Shaping a helical minibinder against a Mor domain protein

The binder covers a largely helical surface of its target, a Mor transcription activator domain-containing protein. Alanines, leucines and a tryptophan from a neighbouring strand form a nonpolar patch there, bordered by arginines and a glutamate.

Target sequence: MARSEVDLREVQDMLPDTVRDMAGRIGLPATLVVVEQLGGTSWRIAEGRARRGEARRAALAELVGSDIEEQLHTHYRGEEIYVARCHKALVRWRDLEIVERFEQGLRDGQTARSLLSDLARQYNLSDRWIWEIVNRPSEPAPQQSTLFH

Starting binder sequence: SDEEEDEEDERQLARLLRMARGIAREIRRAAAAGDREQAAQYRLIFNLILYQMDQTIRRLERRERRRRQ

This is the structural model for those sequences.
């Protein structure tokens, strides 16, 4: 949804190597969901498709979703994985989502005042802090300006 | 007996799954309400349930391995 349209490069730079490896296996958006839900924990992924493991897989799917659970099972079968806490990365991810929702709301015809109030309520932040987030410059990736010679 | 212990552990897994589903609903409700603190507290409970499921599964696996020897 809105998360898939967010530029996540800055978030990626904040991640430790083990989390970046997971992002290479299952994608960065899925990895951030895993970090948000399971950060600070270790998990054993069963090697086989034993019937007894189905209950645990179903429970994990309730937390991260069936698609993400299937990817974890496929890519980490038989491993014990540690999911690092990535608080700074998650905060930056939240802020990028706020900016995207603010900009999309303006495109949809909502007023800035209405959007600030709605976002402040949704994220449990002050209107002023939302304003600072949406007005904070983001650092774009370098790009070549020579395409129009 | 091993059969009775296996049946009890299977019942425990079913109970834990029902609890996990209930807690997942509470996490989603708290998140939708913007209550990040309550959602985080429920996530801790959820993680404990998953840990208990893993321990129950390990007991089942240990008994099965012993039977194969």
């Amino acid at each position: 949804m809105a998360r898939s349209e967010v530029d996540l490069r800055e978030v990626q730079d904040m991640l430790p190597d083990t989390v970046r490896d997971m992002a290479g296996r299952i994608g960065l958006p899925a990895t951030l969901v895993v970090v948000e839900q399971l950060g600070g924990t270790s998990w054993r992924i069963a090697e086989g498709r034993a019937r007894r493991g189905e209950a645990r897989r179903a429970a994990l799917a309730e937390l991260v979703g069936s698609d993400i659970e299937e990817q974890l099972h496929t890519h980490y079968r038989g491993e014990e994985i540690y999911v690092a806490r990535c608080h700074k990365a998650l905060v930056r991810w939240r802020d990028l989502e706020i900016v995207e929702r603010f900009e999309q709301g303006l495109r949809d015809g909502q007023t800035a005042r209405s959007l600030l109030s709605d976002l402040a309520r949704q994220y449990n932040l002050s209107d002023r802090w939302i304003w600072e987030i949406v007005n904070r410059p983001s650092e774009p990736a370098p790009q070549q300006s020579t395409l129009f010679h | 007996s091993d059969e009775e212990e296996d049946e009890e552990d299977e019942r425990q897994l079913a109970r834990l799954l029902r609890m996990a589903r209930g807690i997942a609903r509470e996490i989603r409700r708290a998140a939708a309400a913007g209550d990040r603190e309550q959602a985080a507290q429920y996530r801790l409970i959820f993680n404990l349930i998953l840990y208990q499921m893993d321990q129950t599964i390990r007991r089942l696996e240990r008994r099965e391995r012993r039977r194969r020897q």

The 69-residue binder meets this surface with two helices. The first runs past the target's Arg51, Ala55 and Glu62, while the second reaches its Gln37, Trp43 and Arg56. Every structure and outcome described here is a computed prediction, and none comes from a binding experiment. Each trial mutates the parent, meaning the best binder so far, and its mutations are carried forward only if the variant ranks higher.

The first trial puts glutamine in place of both Glu10, which forms salt bridges with the target's Arg51 and Arg52, and Ile57, which rests against its Arg52 and Arg56. The variant ranks lower than the parent and cannot be placed reliably on the target. The loss of either a charge pair or nonpolar packing could be responsible.

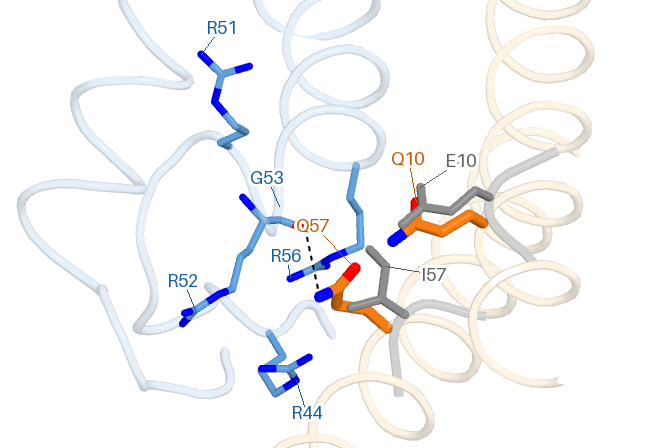
Glutamine in place of Glu10 and Ile57 near target Arg51, Arg52 and Arg56, with old side chains gray, new ones orange and target residues blue. Each close-up shows one of several predicted models, with close polar atoms joined by dashes; the description keeps to bonds found in a majority of the models.

Next come lysine in place of Glu10 and tyrosine in place of Arg21, whose salt bridges go to the target's arginines and its Glu62 respectively. The modelled interface deteriorates sharply, leaving no dependable binding arrangement. The first helix probably suffers from losing two electrostatic anchors while presenting a positive charge to arginines.

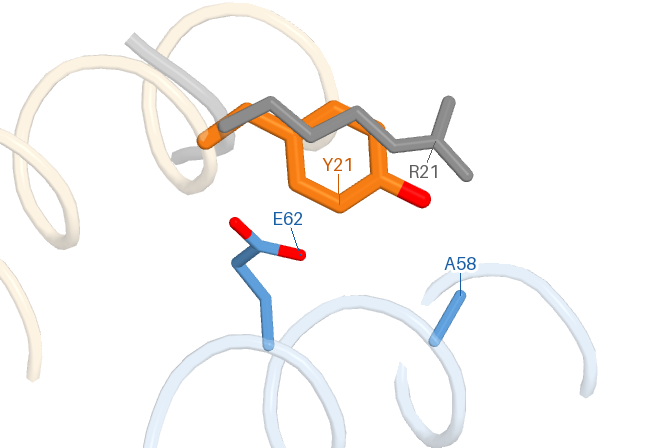
Tyrosine in place of Arg21, near target Ala58 and Glu62.

The third trial has phenylalanine in place of Ile27, which grazes the target's Leu63, and leucine in place of Met53, which lies across its Ala55, Arg56 and Ala59. It scores far below the parent, and the binder's position becomes uncertain. A bulky ring or a branched chain may fit poorly against the target helix.

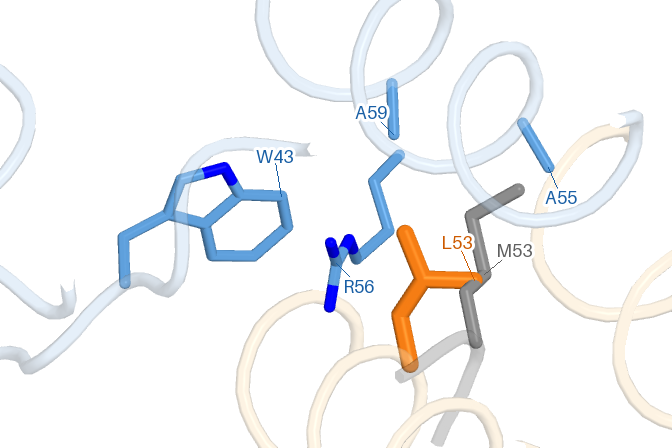
Leucine in place of Met53, near target Trp43, Ala55, Arg56 and Ala59.

Isoleucine in place of Met53 alters the same contact, this time alongside leucine in place of Arg36, which sits near the like charge of the target's Arg94. The design ranks lower. Leu36 settles against the target's His87, but Ile53 only brushes its Ala55, and Glu10 loses the bridge to its Arg52. These losses seem to outweigh any relief from repulsion.

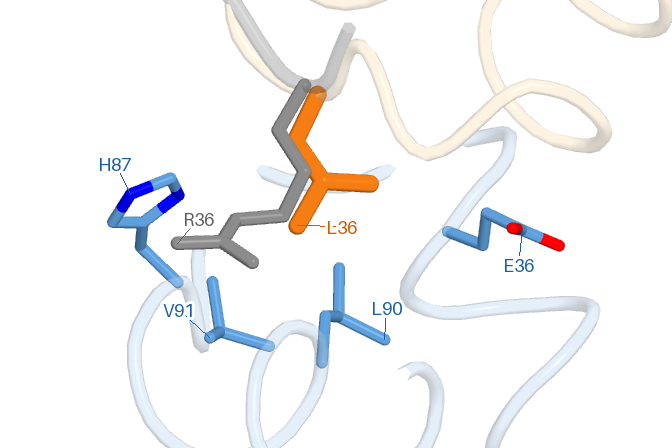
Leucine in place of Arg36, near target Glu36, His87, Leu90 and Val91.

The binder's Leu17 covers the target's Ala55, Ala58 and Ala59. The fifth trial combines tyrosine in place of Leu17 with glutamate in place of Ile27, at the edge of the target's Leu63. The result falls far below the parent, with no well-defined complex. Crowding over the alanines and a charge beside a leucine are both plausible costs.

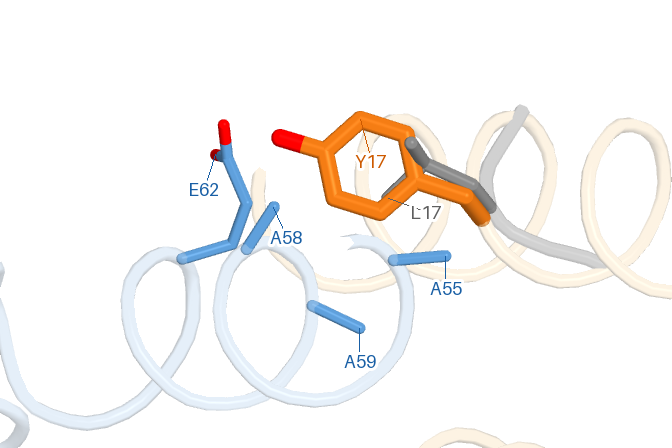
Tyrosine in place of Leu17, near target Ala55, Ala58 and Ala59.

Threonine in place of Leu17, over those alanines, is then paired with serine in place of Asp54, which touches the target's Arg56. The modelled interface deteriorates greatly, and its contacts can no longer be trusted. The shorter side chains may leave gaps beneath both helices.

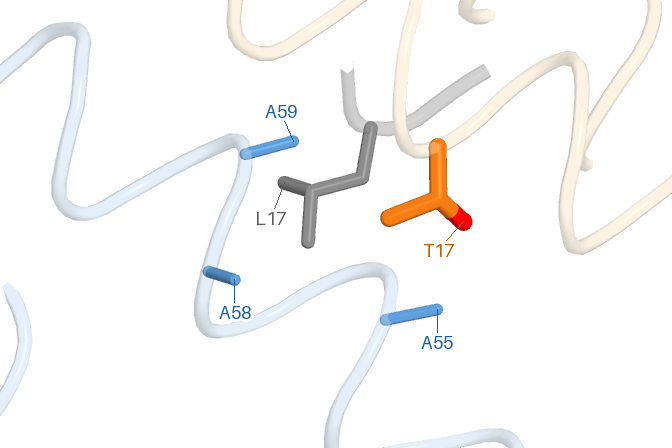
Threonine in place of Leu17, near target Ala55, Ala58 and Ala59.

The seventh trial introduces arginine in place of Glu10 and lysine in place of Glu64, two glutamates that pair with the target's Arg52. The variant ranks far lower and finds no settled position. Reversing both charges likely turns attraction into repulsion.

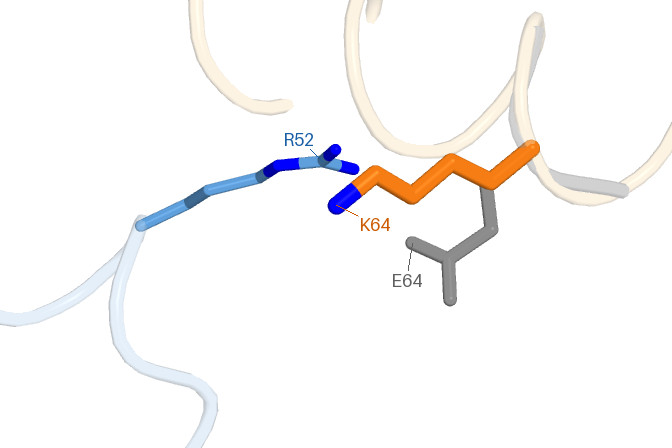
Lysine in place of Glu64, near target Arg52.

Threonine in place of Ala31, which has no steady partner, comes with phenylalanine in place of Leu50, which leans on the target's Trp43. The modelled interface improves, and this variant becomes the parent. Phe50 reaches the target's Trp43, Arg56 and Leu60, while the binder's Asp54 gains a salt bridge to that arginine. Thr31 makes no steady contact at this stage, so fuller packing by the ring is the likelier cause, although neither mutation is tested alone.

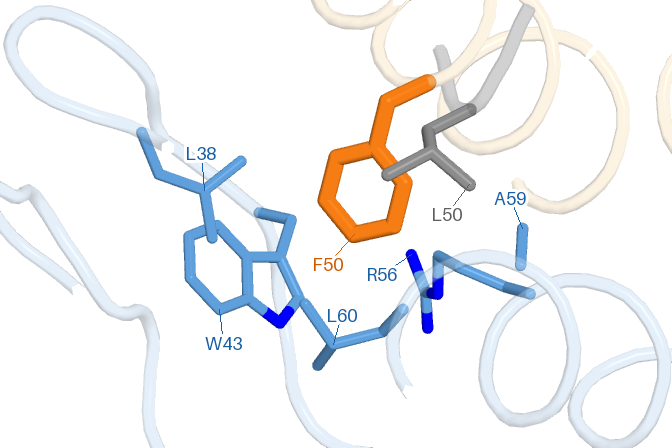
Phenylalanine in place of Leu50, near target Trp43, Arg56 and Leu60.

The ninth trial puts methionine in place of Ala40, which makes no consistent contact with the target. It scores below the parent. Met40 scarcely reaches the target's Arg85, and contacts around the binder's Phe50 and Asp54 rearrange, but these changes do not explain the decline.

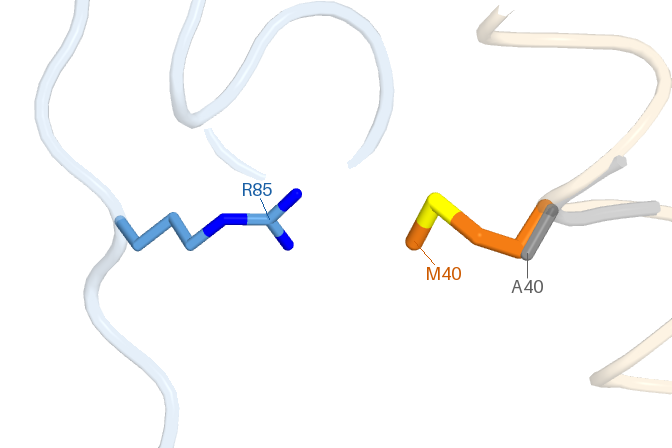
Methionine in place of Ala40, near target Arg85.

Another single mutation places tyrosine in place of Met53, against the target's Ala55, Arg56 and Ala59. The design ranks lower. Tyr53 hydrogen bonds to the backbone of the target's Arg52, and the binder shifts, losing contact between Leu17 and the target's Ala58 and exchanging partners around its Glu62. The new bond apparently does not pay for the rearrangement.

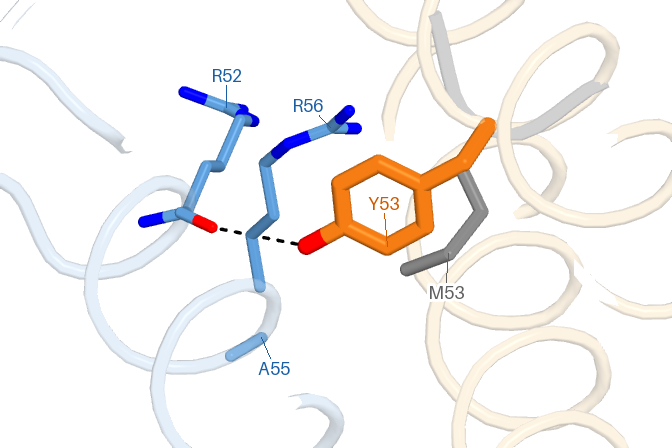
Tyrosine in place of Met53, near target Arg52, Ala55 and Arg56.

The target's Arg52 lies against the binder's Leu60 and pairs with its Glu64. With lysine in place of Leu60 and glutamine in place of Glu64, the modelled interface deteriorates severely. No reliable placement emerges, plausibly because the arginine loses a negative partner and acquires a positive neighbour.

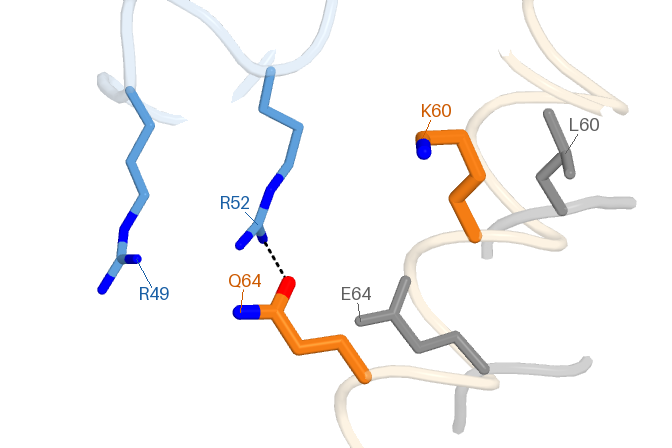
Lysine in place of Leu60 and glutamine in place of Glu64, near target Arg49 and Arg52.

The twelfth trial joins tyrosine in place of Met53, over the target's Ala55, Arg56 and Ala59, to glutamine in place of Leu60, beside its Arg52. The pair scores above the parent, and both mutations are kept. The binder shifts so that Tyr53 rests on the target's Ala55 and Glu10 bridges to its Arg51 instead of Arg52, while Gln60 has no steady partner. Since tyrosine alone ranks lower, glutamine makes the difference in this setting, perhaps by freeing the helix to accommodate the ring.

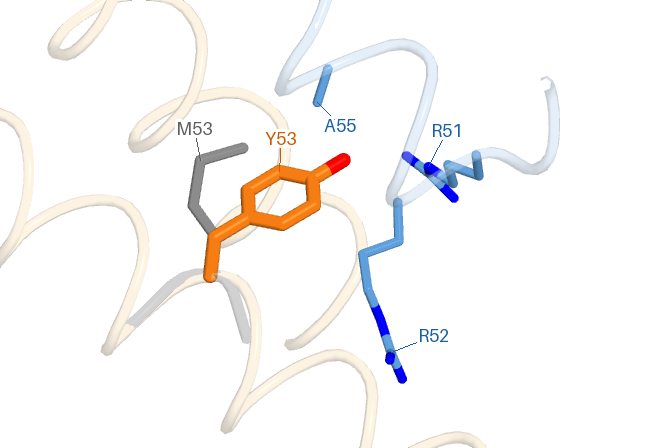
Tyrosine in place of Met53, near target Arg51, Arg52 and Ala55.

In this parent, Phe50 contacts the target's Trp43, Ala55, Arg56 and Ala59, and Asp54 bridges to its Arg44 and Arg56. Methionine in place of Phe50, with glutamine in place of Asp54, ranks far lower. The binding geometry becomes unclear, probably because aromatic packing and charge pairing disappear together from the centre of the interface.

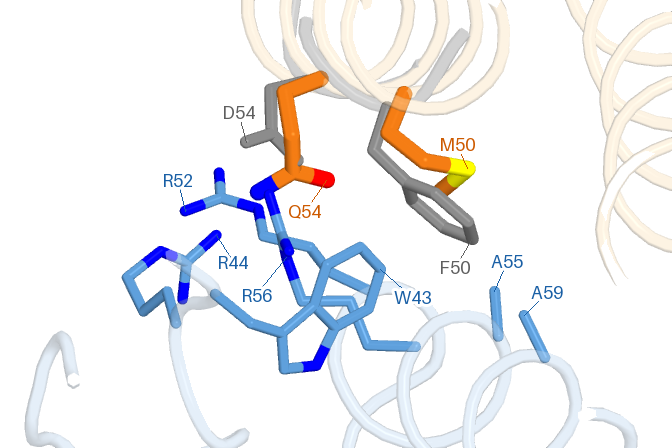
Methionine in place of Phe50 and glutamine in place of Asp54, near target Trp43, Arg44 and Arg56.

The fourteenth trial tests aspartate in place of Arg58, which only skims the target's Arg52. The modelled interface improves, and the mutation passes into the parent. Asp58 forms a salt bridge with that arginine, which also gains contact with the binder's Ile57. The benefit likely comes from offering an opposite charge to a strongly positive region.

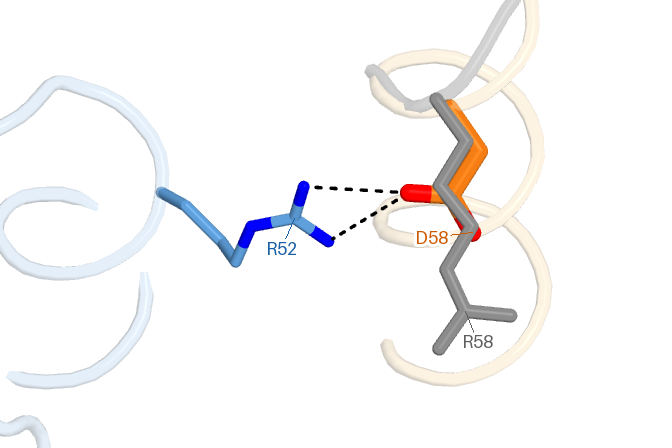
Aspartate in place of Arg58, near target Arg52.

Lysine in place of Arg28 is tried with leucine in place of Phe46. The arginine touches the target's Leu63 and hydrogen bonds to its backbone, and the phenylalanine meets the target's Trp43 and Ala59. The variant ranks about level with the parent, which is retained. Lys28 lacks the hydrogen bond but lies along the target's Gln37 and Leu63, and Leu46 keeps the ring's partners, suggesting that similar packing suffices.

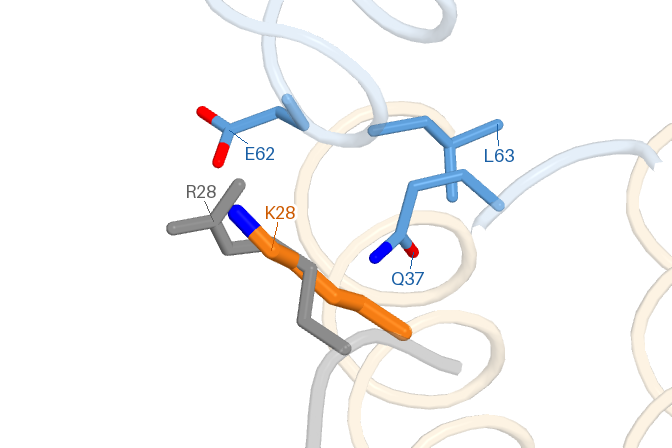
Lysine in place of Arg28, near target Gln37, Glu62 and Leu63.

The sixteenth trial has histidine in place of Ala24, which sits against the target's Glu62 and Leu63, and glutamate in place of Asp54, now paired with its Arg44, Arg52 and Arg56. It scores far below the parent, without a credible docked structure. Histidine may be too large for the gap, or the longer acid may misalign the salt bridges despite keeping the charge.

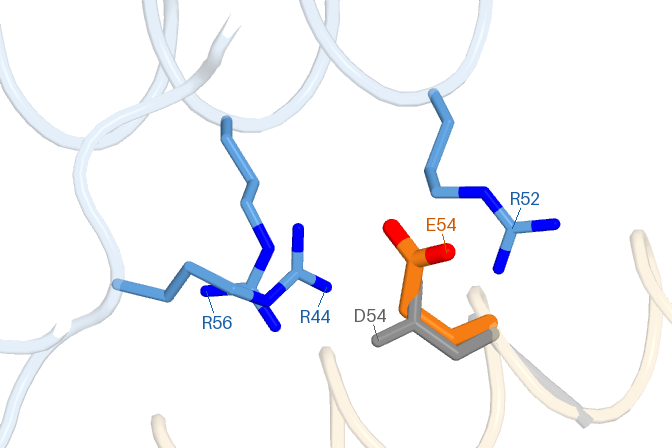
Glutamate in place of Asp54, near target Arg44, Arg52 and Arg56.

Arginine in place of Leu17, which touches the target's Ala55, accompanies lysine in place of Arg43, which hydrogen bonds to the target's backbone at Glu36 and Gln37. The modelled interface deteriorates markedly. Arg17 keeps the alanine contact but approaches the target's Arg51, while Lys43 bonds to the target's backbone at Gln37 and Gly39. Repulsion is a likely cost, though the altered hydrogen bonds may contribute.

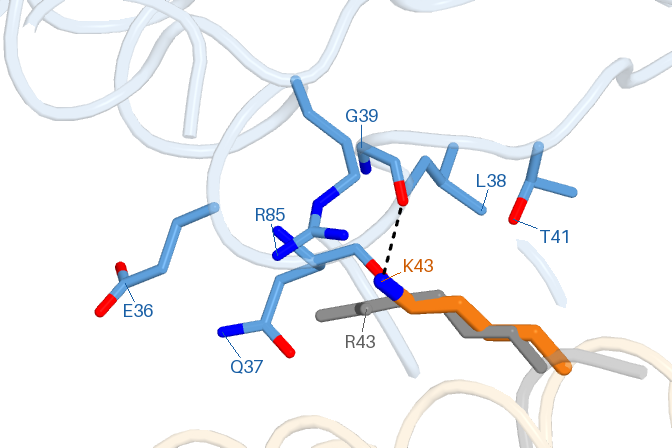
Lysine in place of Arg43, near target Glu36, Gln37, Leu38, Gly39 and Thr41.

Tyrosine in place of Leu17 and valine in place of Ile27 change residues resting on the target's Ala55 and Leu63 respectively. This design ranks far lower. Both contacts survive, and Tyr17 also reaches the target's Ala58. The binder's Arg36 leaves the target's His87, but the contacts do little to explain so large a drop.

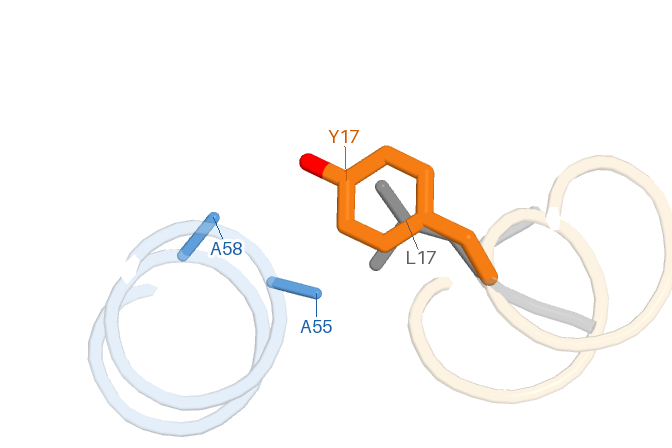
Tyrosine in place of Leu17, near target Ala55 and Ala58.

The nineteenth trial puts tyrosine in place of Arg28 and methionine in place of Asn47, which hydrogen bond to the target's backbone at Leu63 and Ser42 respectively. The variant scores far below the parent. Tyr28 makes only glancing contact with the target's Gln37 and Leu63, and Met47 lies against its Thr41 and Trp43. This packing seems a poor substitute for the lost polar bonds.

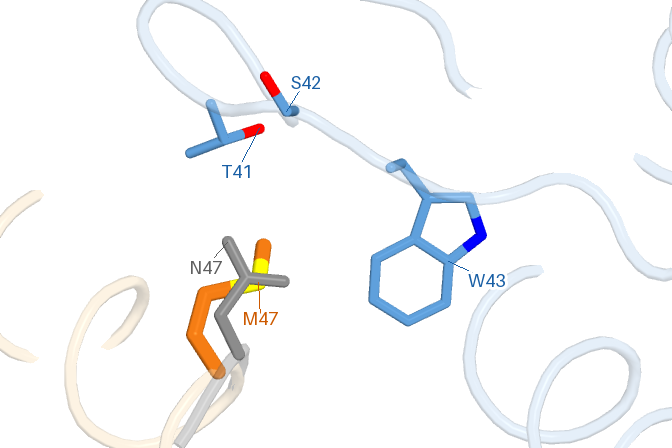
Methionine in place of Asn47, near target Thr41, Ser42 and Trp43.

The best design is therefore that of the fourteenth trial, carrying Thr31, Phe50, Tyr53, Asp58 and Gln60. It ranks far higher than the starting binder, and its interface is predicted with confidence.

Final binder sequence: SDEEEDEEDERQLARLLRMARGIAREIRRATAAGDREQAAQYRLIFNLIFYQYDQTIDRQERRERRRRQ

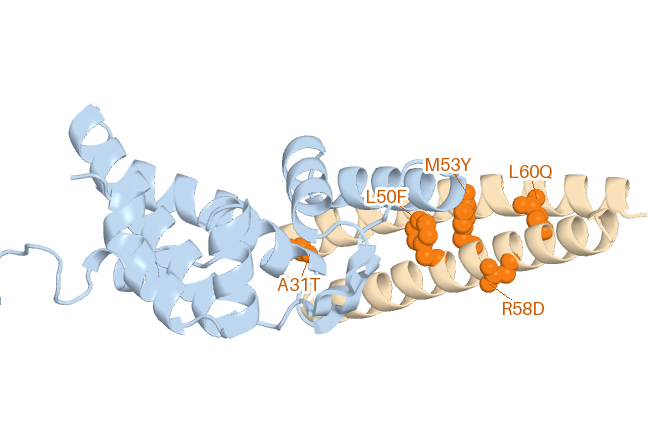
The final complex, with the target pale blue, the binder pale orange and side chains that differ from the start as orange spheres.

Against this target, the predictions favor a nonpolar centre flanked by complementary charges. Binder position 50 suits an aromatic ring against the target's Trp43 and Arg56, supported by phenylalanine or leucine at position 46. Tyrosine at binder position 53 is favored with glutamine at 60, but not with leucine there. The binder's Glu10, Asp54, Asp58 and Glu61 supply acids to the target's cluster of Arg44, Arg51, Arg52 and Arg56, with Asp58 the one gain isolated as a single mutation. Further along, the binder's Arg21 and Arg25 pair with the target's Glu62.

The predictions also favor retaining the binder's modestly sized nonpolar Leu17, Ala24 and Ile27, along with Arg43 and Asn47, which hydrogen bond to the target's backbone, although this evidence comes from paired mutations. With the same caution, they disfavor added positive charge facing the arginine cluster, bulky side chains where the first helix lies close to the target, and replacement of the binder's Asp54, even by glutamate.